Side chains at a nanobody's interface with a Persephonella protein

The target is a PH domain-containing protein from Persephonella, possibly a single domain of it. The site is mostly strands and loops, where charged residues lie alongside aromatic and aliphatic ones.

Target sequence: MFVQIDEGVYINSDMVTAVELSVVSSEPYGEIFRWAFYTNAGEKSVFFSKDFDSREEAENWFENIRFMINKG

Starting nanobody: QVQLVESGGGVVQPGRSLRLSCAASGFTFSDNRMGWYRQAPGKQRELVAWILASGSKTNYADSVKGRFTISRDNSKNTMYLQMNSLKPEDTAVYYCAKYRLVGYTLREYWGQGTQVTVSS

Backbone model:
């Protein structure tokens, strides 16, 4: 099923091979959190979620998504 | 289409106050960090303040701490800058900005700016 992970960005949850938390530091703004979704589909193999203000917010958002991606 | 529209600028005497507003559209406002920058003639653009997407944390340039307050109302897609105790050195064009990552690079989107002039 297609799951929205950012404005205008959808991933096919059946095609996700890996997920990791991505943290980018940028002065003067500090750390910005987001999820990287890896797929085997086509030329583009990684898709990013929306940005989050904190690890906690990113993890809470992922809990809502995780059931859809990993029903194992 | 991302749109950021600043308002509330004007000409005021030293010691007075102004409140700037930034009306945002074309993106999910509550998902985006926001900030105010300013640029005086002949100077580089400088950060004035920024605010987290939730509004839970703010940051200020040393030159405006205690005088300026950044805030946001996510229900109205609007960010504010309350500027108290204005000084001639605050004279600048003030820009609303939003930030998001594109790849591994932080990308900034800017409004058109609003002029603030502090003079006798």
């Amino acid at each position: 099923m297609f799951v929205q992970i950012d404005e205008g960005v959808y991933i096919n949850s059946d095609m996700v091979t890996a997920v990791e938390l991505s943290v980018v530091s940028s002065e003067p703004y500090g750390e910005i959190f987001r999820w990287a979704f890896y797929t085997n589909a086509g030329e583009k193999s990684v898709f990013f979620s929306k940005d989050f203000d904190s690890r906690e917010e990113a993890e809470n958002w992922f809990e809502n998504i995780r059931f859809m991606i990993n029903k194992g | 289409q991302v749109q950021l529209v600043e308002s509330g600028g004007g000409v005021v005497q030293p010691g007075r106050s102004l409140r700037l507003s930034c009306a945002a559209s074309g993106f999910t406002f509550s998902d985006n960090r926001m900030g105010w920058y300013r640029q005086a003639p002949g100077k580089q653009r400088e950060l004035v303040a920024w605010i987290l997407a939730s509004g839970s944390k703010t940051n200020y340039a040393d030159s405006v701490k205690g005088r300026f307050t950044i805030s946001r109302d996510n229900s109205k897609n609007t960010m504010y800058l309350q500027m108290n105790s204005l000084k001639p050195e605050d004279t600048a064009v003030y820009y609303c900005a939003k930030y998001r990552l594109v790849g591994y690079t932080l990308r900034e989107y800017w409004g058109q700016g609003t002029q603030v002039t502090v003079s006798s």

All structures and outcomes here come from computation, and none is a laboratory measurement. Residues are numbered sequentially along each chain, not by an antibody scheme. Each candidate is compared with the parent sequence, meaning the best design so far.

Q: What happens with E108R, which reverses a charge in the nanobody's third binding loop, CDR3?

A: Predicted binding is about the same, so the parent sequence stays. Glutamate and arginine both hydrogen-bond to the target's Tyr29, a neutral partner that can suit either charge.

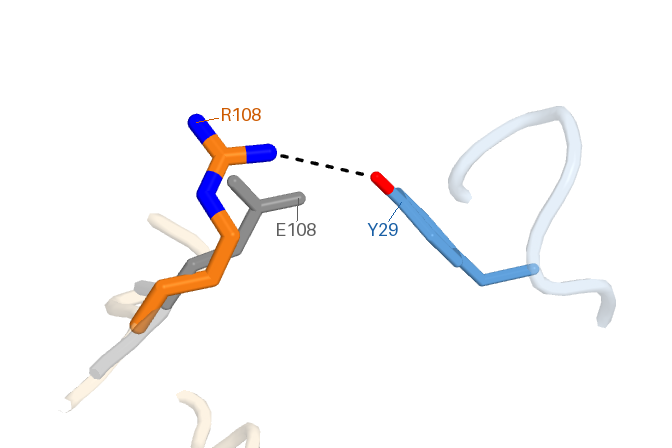
E108R beside target Tyr29, with the old side chain gray, the new one orange and the target blue. Dashes in these pictures mark polar contacts in a single prediction; some don't hold up in repeat predictions, and the text doesn't count them.

Q: How does F27H fare in CDR1?

A: It is predicted to diminish binding. The binder's Phe27 only grazes target Glu7, yet with histidine the complex cannot be modelled reliably. Perhaps the hydrophobic ring supports the loop's shape.

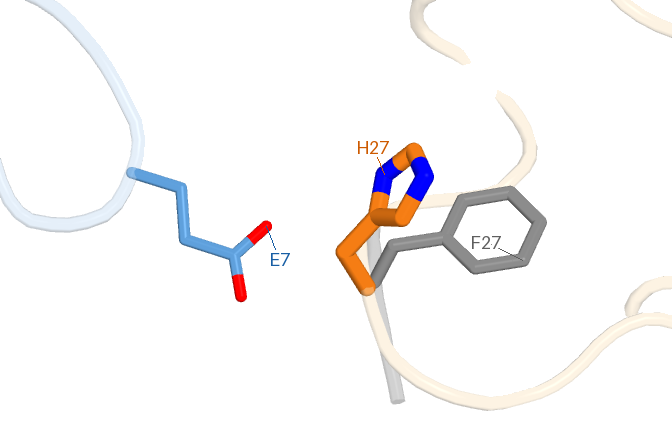
F27H near target Glu7.

Q: Suppose CDR3 takes a proline, as G103P?

A: This mutation is expected to diminish binding. The backbone of binder Gly103 hydrogen-bonds to target Arg34, and the candidate has no dependable placement. Proline restricts the backbone and lacks an amide hydrogen, either of which could disturb that bond.

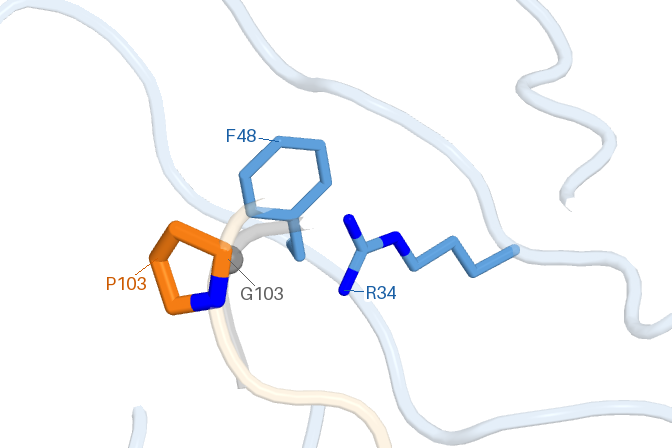
G103P with target Arg34 and Phe48.

Q: What about trimming the CDR1 ring away with F27A?

A: Predicted binding diminishes, and the docking is uncertain. The faint contact with target Glu7 explains little, but the histidine and alanine results both fit a structural role for the binder's Phe27.

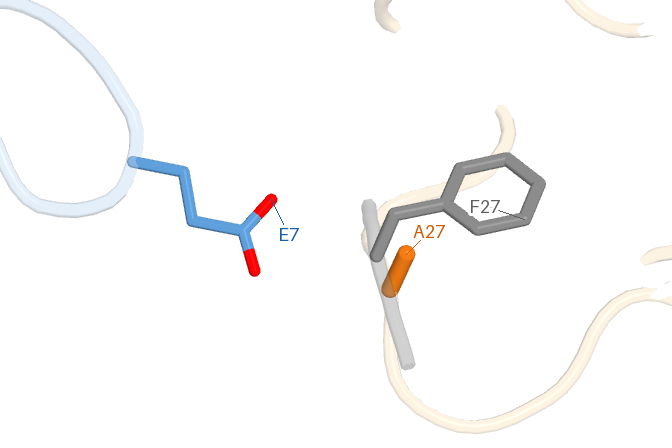
F27A near target Glu7.

Q: What do Y99E, R100K and L101V do together in CDR3?

A: They are predicted to diminish binding. In the parent sequence, Tyr99 rests against target Tyr29, Arg100 forms a salt bridge with target Asp6, and Leu101 nestles among the target's Val24, Ile32, Arg34 and Asp51. The candidate yields no trustworthy arrangement. Losing a ring or shortening the leucine could cost packing, but no single mutation can be blamed.

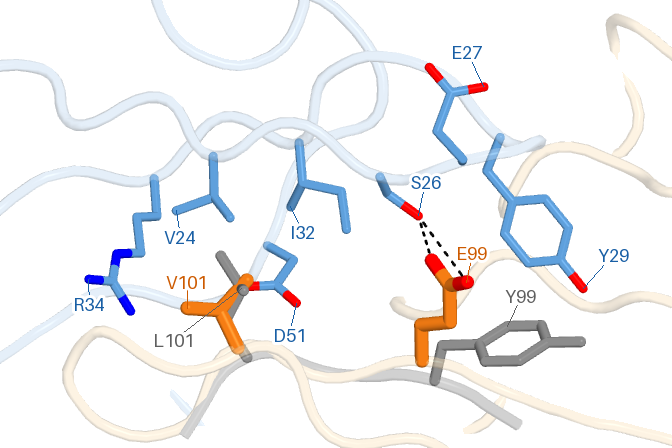
L101V and Y99E with target residues including Val24, Tyr29, Ile32 and Arg34.

Q: And one mutation in each loop, R33K, S54H and E108R?

A: Modelled binding holds roughly level. The binder's Lys33 keeps arginine's salt bridge to target Asp53, trading hydrogen bonds to the backbone of target Tyr29 and Glu31 for one to Phe52 and packing against Tyr29. Binder His54 retains a backbone bond to Asp53, while Arg108 only skims the target.

Elsewhere, binder Tyr104 gains contact with target Val24, but backbone bonds to target Glu7 and Asp51 disappear. Gains and losses may cancel, and the starting design remains the parent sequence.

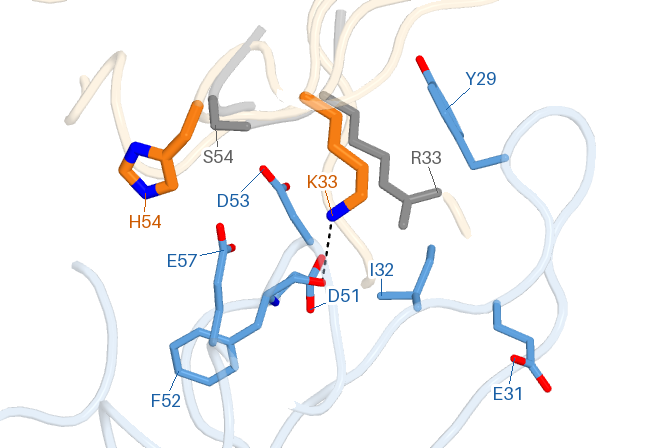
R33K and S54H with target residues including Tyr29, Glu31, Phe52 and Asp53.

Q: What follows from removing a hydroxyl in CDR3 with Y99F?

A: The mutation is predicted to boost binding, and it enters the parent sequence. Both rings lie against target Tyr29, so the contacts show no clear cause. Possibly the hydroxyl gives up water there without finding a good partner.

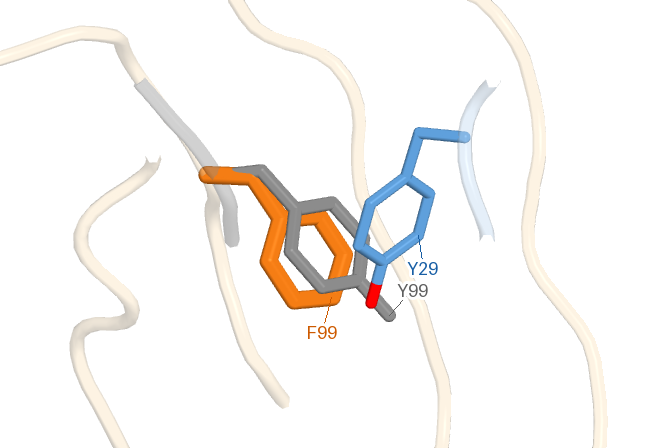
Y99F beside target Tyr29.

Q: How does an aromatic ring do in CDR1, as R33Y?

A: It is predicted to diminish binding sharply, and no convincing complex emerges. The binder's Arg33 bonds to the backbone of target Tyr29 and Glu31 and pairs with Asp53. Tyrosine cannot supply the positive charge that lysine preserves, which probably matters here.

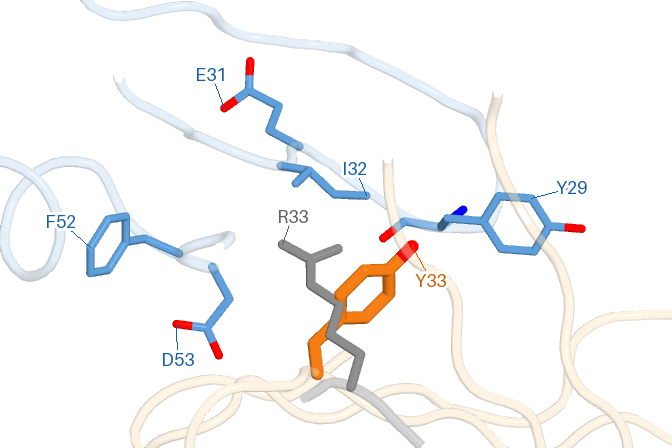
R33Y with target residues including Tyr29, Glu31 and Asp53.

Q: What if T28S and F29Y in CDR1 accompany L52R in CDR2?

A: Binding is expected to diminish. In the parent sequence, Thr28 hydrogen-bonds to target Glu7, Phe29 has no consistent target partner, and Leu52 leans on target Asp53. Arginine might seem a natural match for that aspartate, but the candidate's placement is uncertain and the three effects cannot be separated.

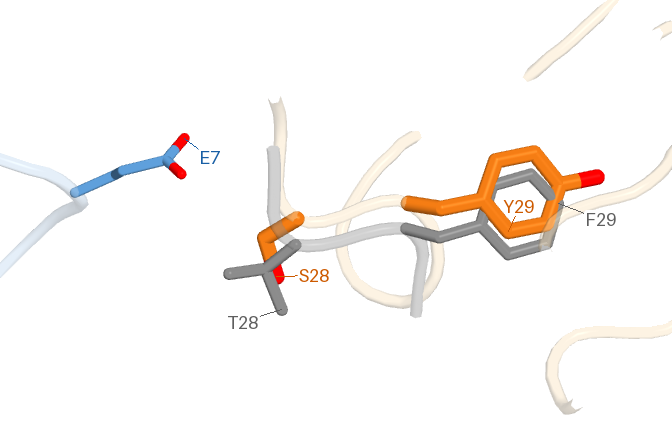
T28S and F29Y near target Glu7.

Q: Where does D31T, in CDR1, leave the design?

A: Predicted binding is greatly diminished. The binder's Asp31 sits against target Lys50 and forms a salt bridge with it. Neutral threonine cannot replace that pairing, which may be why the model finds no settled complex.

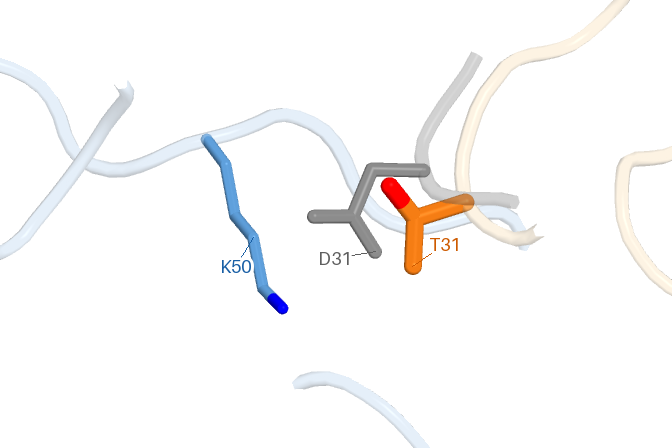
D31T beside target Lys50.

Q: What does R100K do by itself in CDR3?

A: It boosts predicted binding and is carried forward with Y99F. Lysine keeps the salt bridge to target Asp6, while arginine's packing against target Asp51 goes. That hardly explains the gain, though a slimmer charged group may fit more easily. The earlier triple mutant also contains R100K, so a group's result can conceal a useful member.

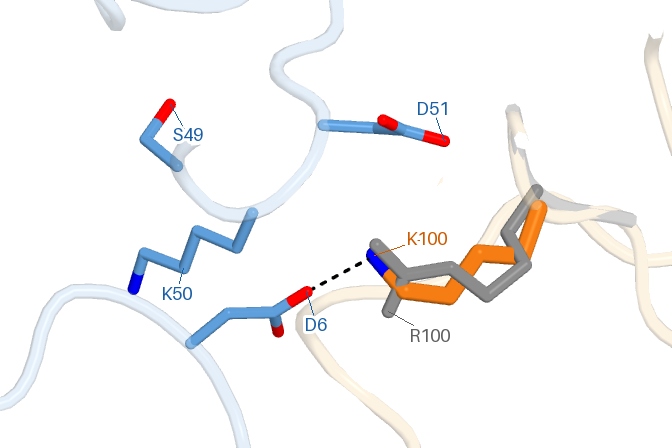
R100K with target Asp6, Ser49, Lys50 and Asp51.

Q: What does E108R do now that CDR3 carries Phe99 and Lys100?

A: This time it is predicted to boost binding, and it joins the parent sequence. Arginine preserves glutamate's hydrogen bond to target Tyr29 and also lies against that residue. Since the same mutation is neutral in the starting design, its value appears to depend on the rest of the loop.

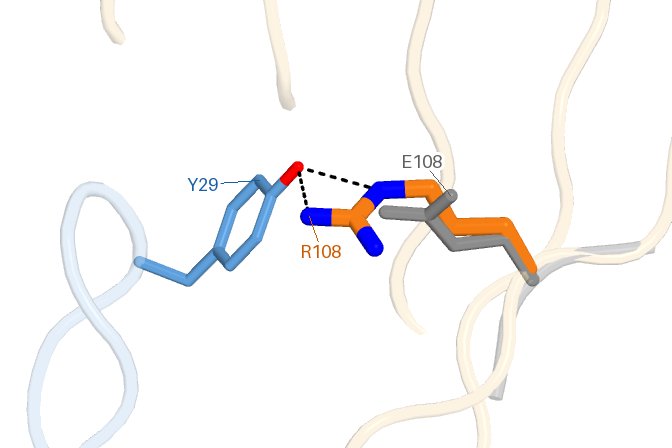
E108R beside target Tyr29.

Q: How about a larger side chain in CDR3, with L101Y?

A: The model has binding diminishing steeply. Tyrosine still meets target Val24, Ile32 and Arg34 and keeps the backbone bond to Asp51, but its packing shifts from Asp51 to Ser26. Although binder Trp50 gains contact with target Pro28, binder Ser54 loses a hydrogen bond to target Asp53, and binder Leu106 leaves target Ser26 and Ile32. The bulky ring may crowd its neighbors.

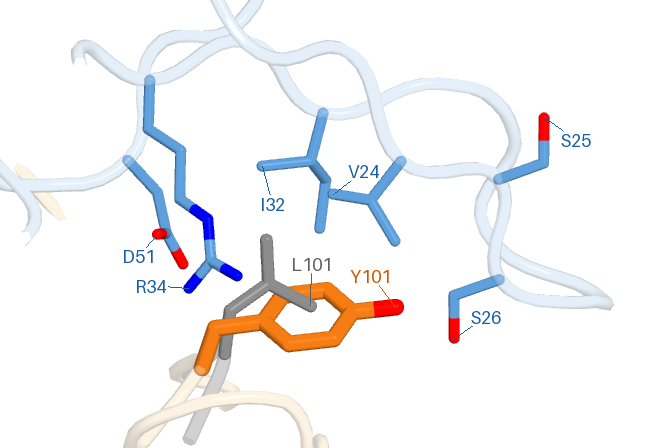
L101Y with target residues including Val24, Ser26, Ile32, Arg34 and Asp51.

Q: What comes of L52Y and N59F in CDR2, plus R108I in CDR3?

A: Together they are predicted to boost binding, and this candidate becomes the parent sequence. Its Tyr52 takes over leucine's contact with target Asp53, and its Phe59 reaches target Pro28, whereas asparagine has no regular partner. Its Ile108 only brushes target Tyr29, giving up arginine's hydrogen bond and packing.

Binder Ser54 also loses its bonds to Asp53, and binder Leu106 its contact with target Ser26. Aromatic rings pair well with proline, so Phe59 may outweigh these losses, but no candidate tests it alone.

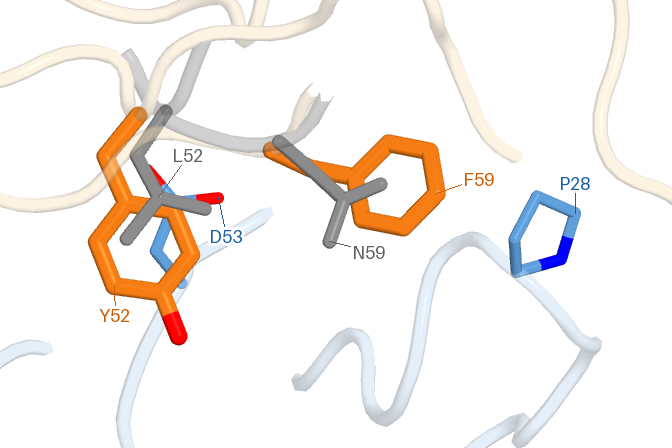
L52Y and N59F with target Pro28 and Asp53.

Q: What if the CDR3 glycine acquires a ring, as G103Y?

A: Predicted binding is essentially unchanged, and the mutation is not kept. The backbone bond to target Arg34 survives. Considered alongside proline, this suggests that backbone chemistry matters more here than side-chain size.

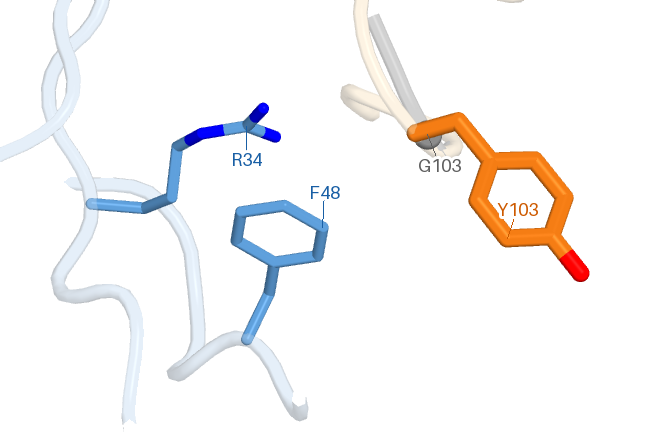
G103Y with target Arg34 and Phe48.

Q: How do R33M, A53R and I108Y fare across the three loops?

A: They are predicted to diminish binding severely. New contacts do form: binder Arg53 keeps alanine's backbone bond to target Asp53, lies against Phe52 and Asp53, and forms a salt bridge with Glu57 on the target's helix. Binder Met33 and Tyr108 both meet target Tyr29, and binder Tyr104 reaches target Val24.

However, the polar network of binder Arg33 vanishes, as does a salt bridge that Lys100 makes to target Asp51 in the current parent sequence. Losing Arg33 is a plausible cause, given R33Y, though this candidate does not isolate it.

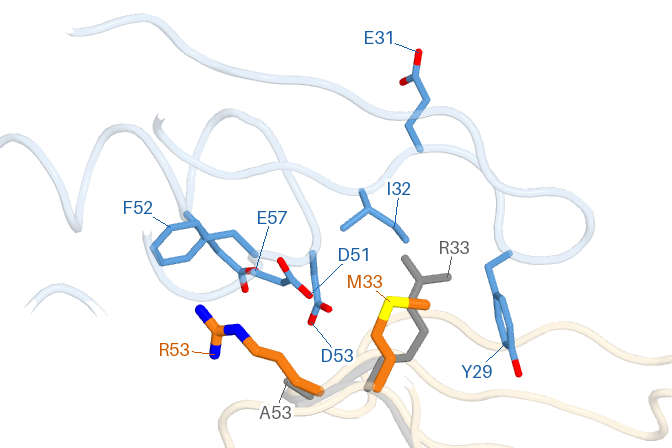
A53R and R33M with target residues including Tyr29, Phe52, Asp53 and Glu57.

Q: What does exchanging polar side chains with T28N do in CDR1?

A: Computed binding stays about level, and the parent sequence keeps threonine. Asparagine retains the backbone bond to target Glu7 but loses the side-chain bond, which suggests that the latter contributes little.

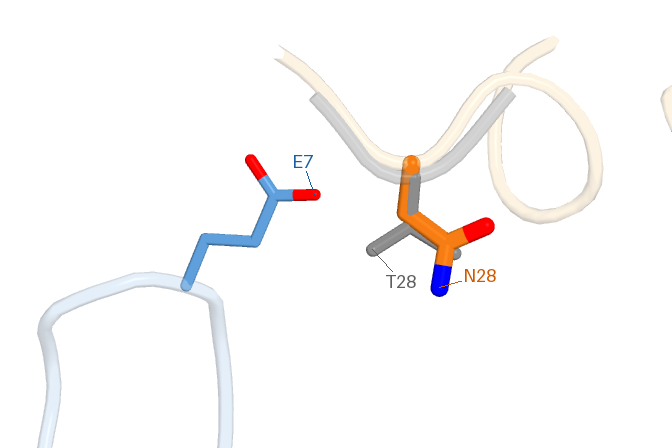
T28N beside target Glu7.

The best design in the series carries L52Y, N59F, Y99F, R100K and E108I, and it is predicted to bind far better than the start, with a confidently modelled interface.

Final sequence: QVQLVESGGGVVQPGRSLRLSCAASGFTFSDNRMGWYRQAPGKQRELVAWIYASGSKTFYADSVKGRFTISRDNSKNTMYLQMNSLKPEDTAVYYCAKFKLVGYTLRIYWGQGTQVTVSS

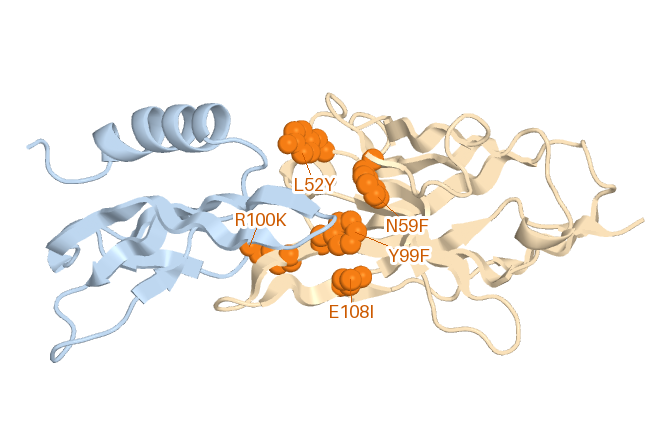
The whole final complex, with the target pale blue, the binder pale orange and the side chains that differ from the start as orange spheres.

What, then, does this target want from a binder? The predictions favor complementary charges: binder Asp31 facing target Lys50, a positive residue at binder position 33 facing target Asp53, and binder Lys100 pairing with target Asp6 and Asp51. Backbone bonds from binder positions 28, 53, 101 and 103 complete much of this polar framework.

They also favor aromatic and aliphatic side chains around the target's Pro28 and Tyr29, supplied by the binder's Leu47, Trp50, Phe59, Phe99 and Leu106, with a hydrogen bond from Tyr37. Leucine suits binder position 101, against target Val24 and Ile32, while binder Tyr52 and Tyr104 cover target Asp53 and Phe48 respectively. Binder position 108 accepts varied chemistry, depending on its surroundings. In the binder, the predictions argue against removing the charge at 31 or 33, enlarging Leu101 to tyrosine, placing proline at 103, or making Phe27 smaller or more polar, however little of the target it touches.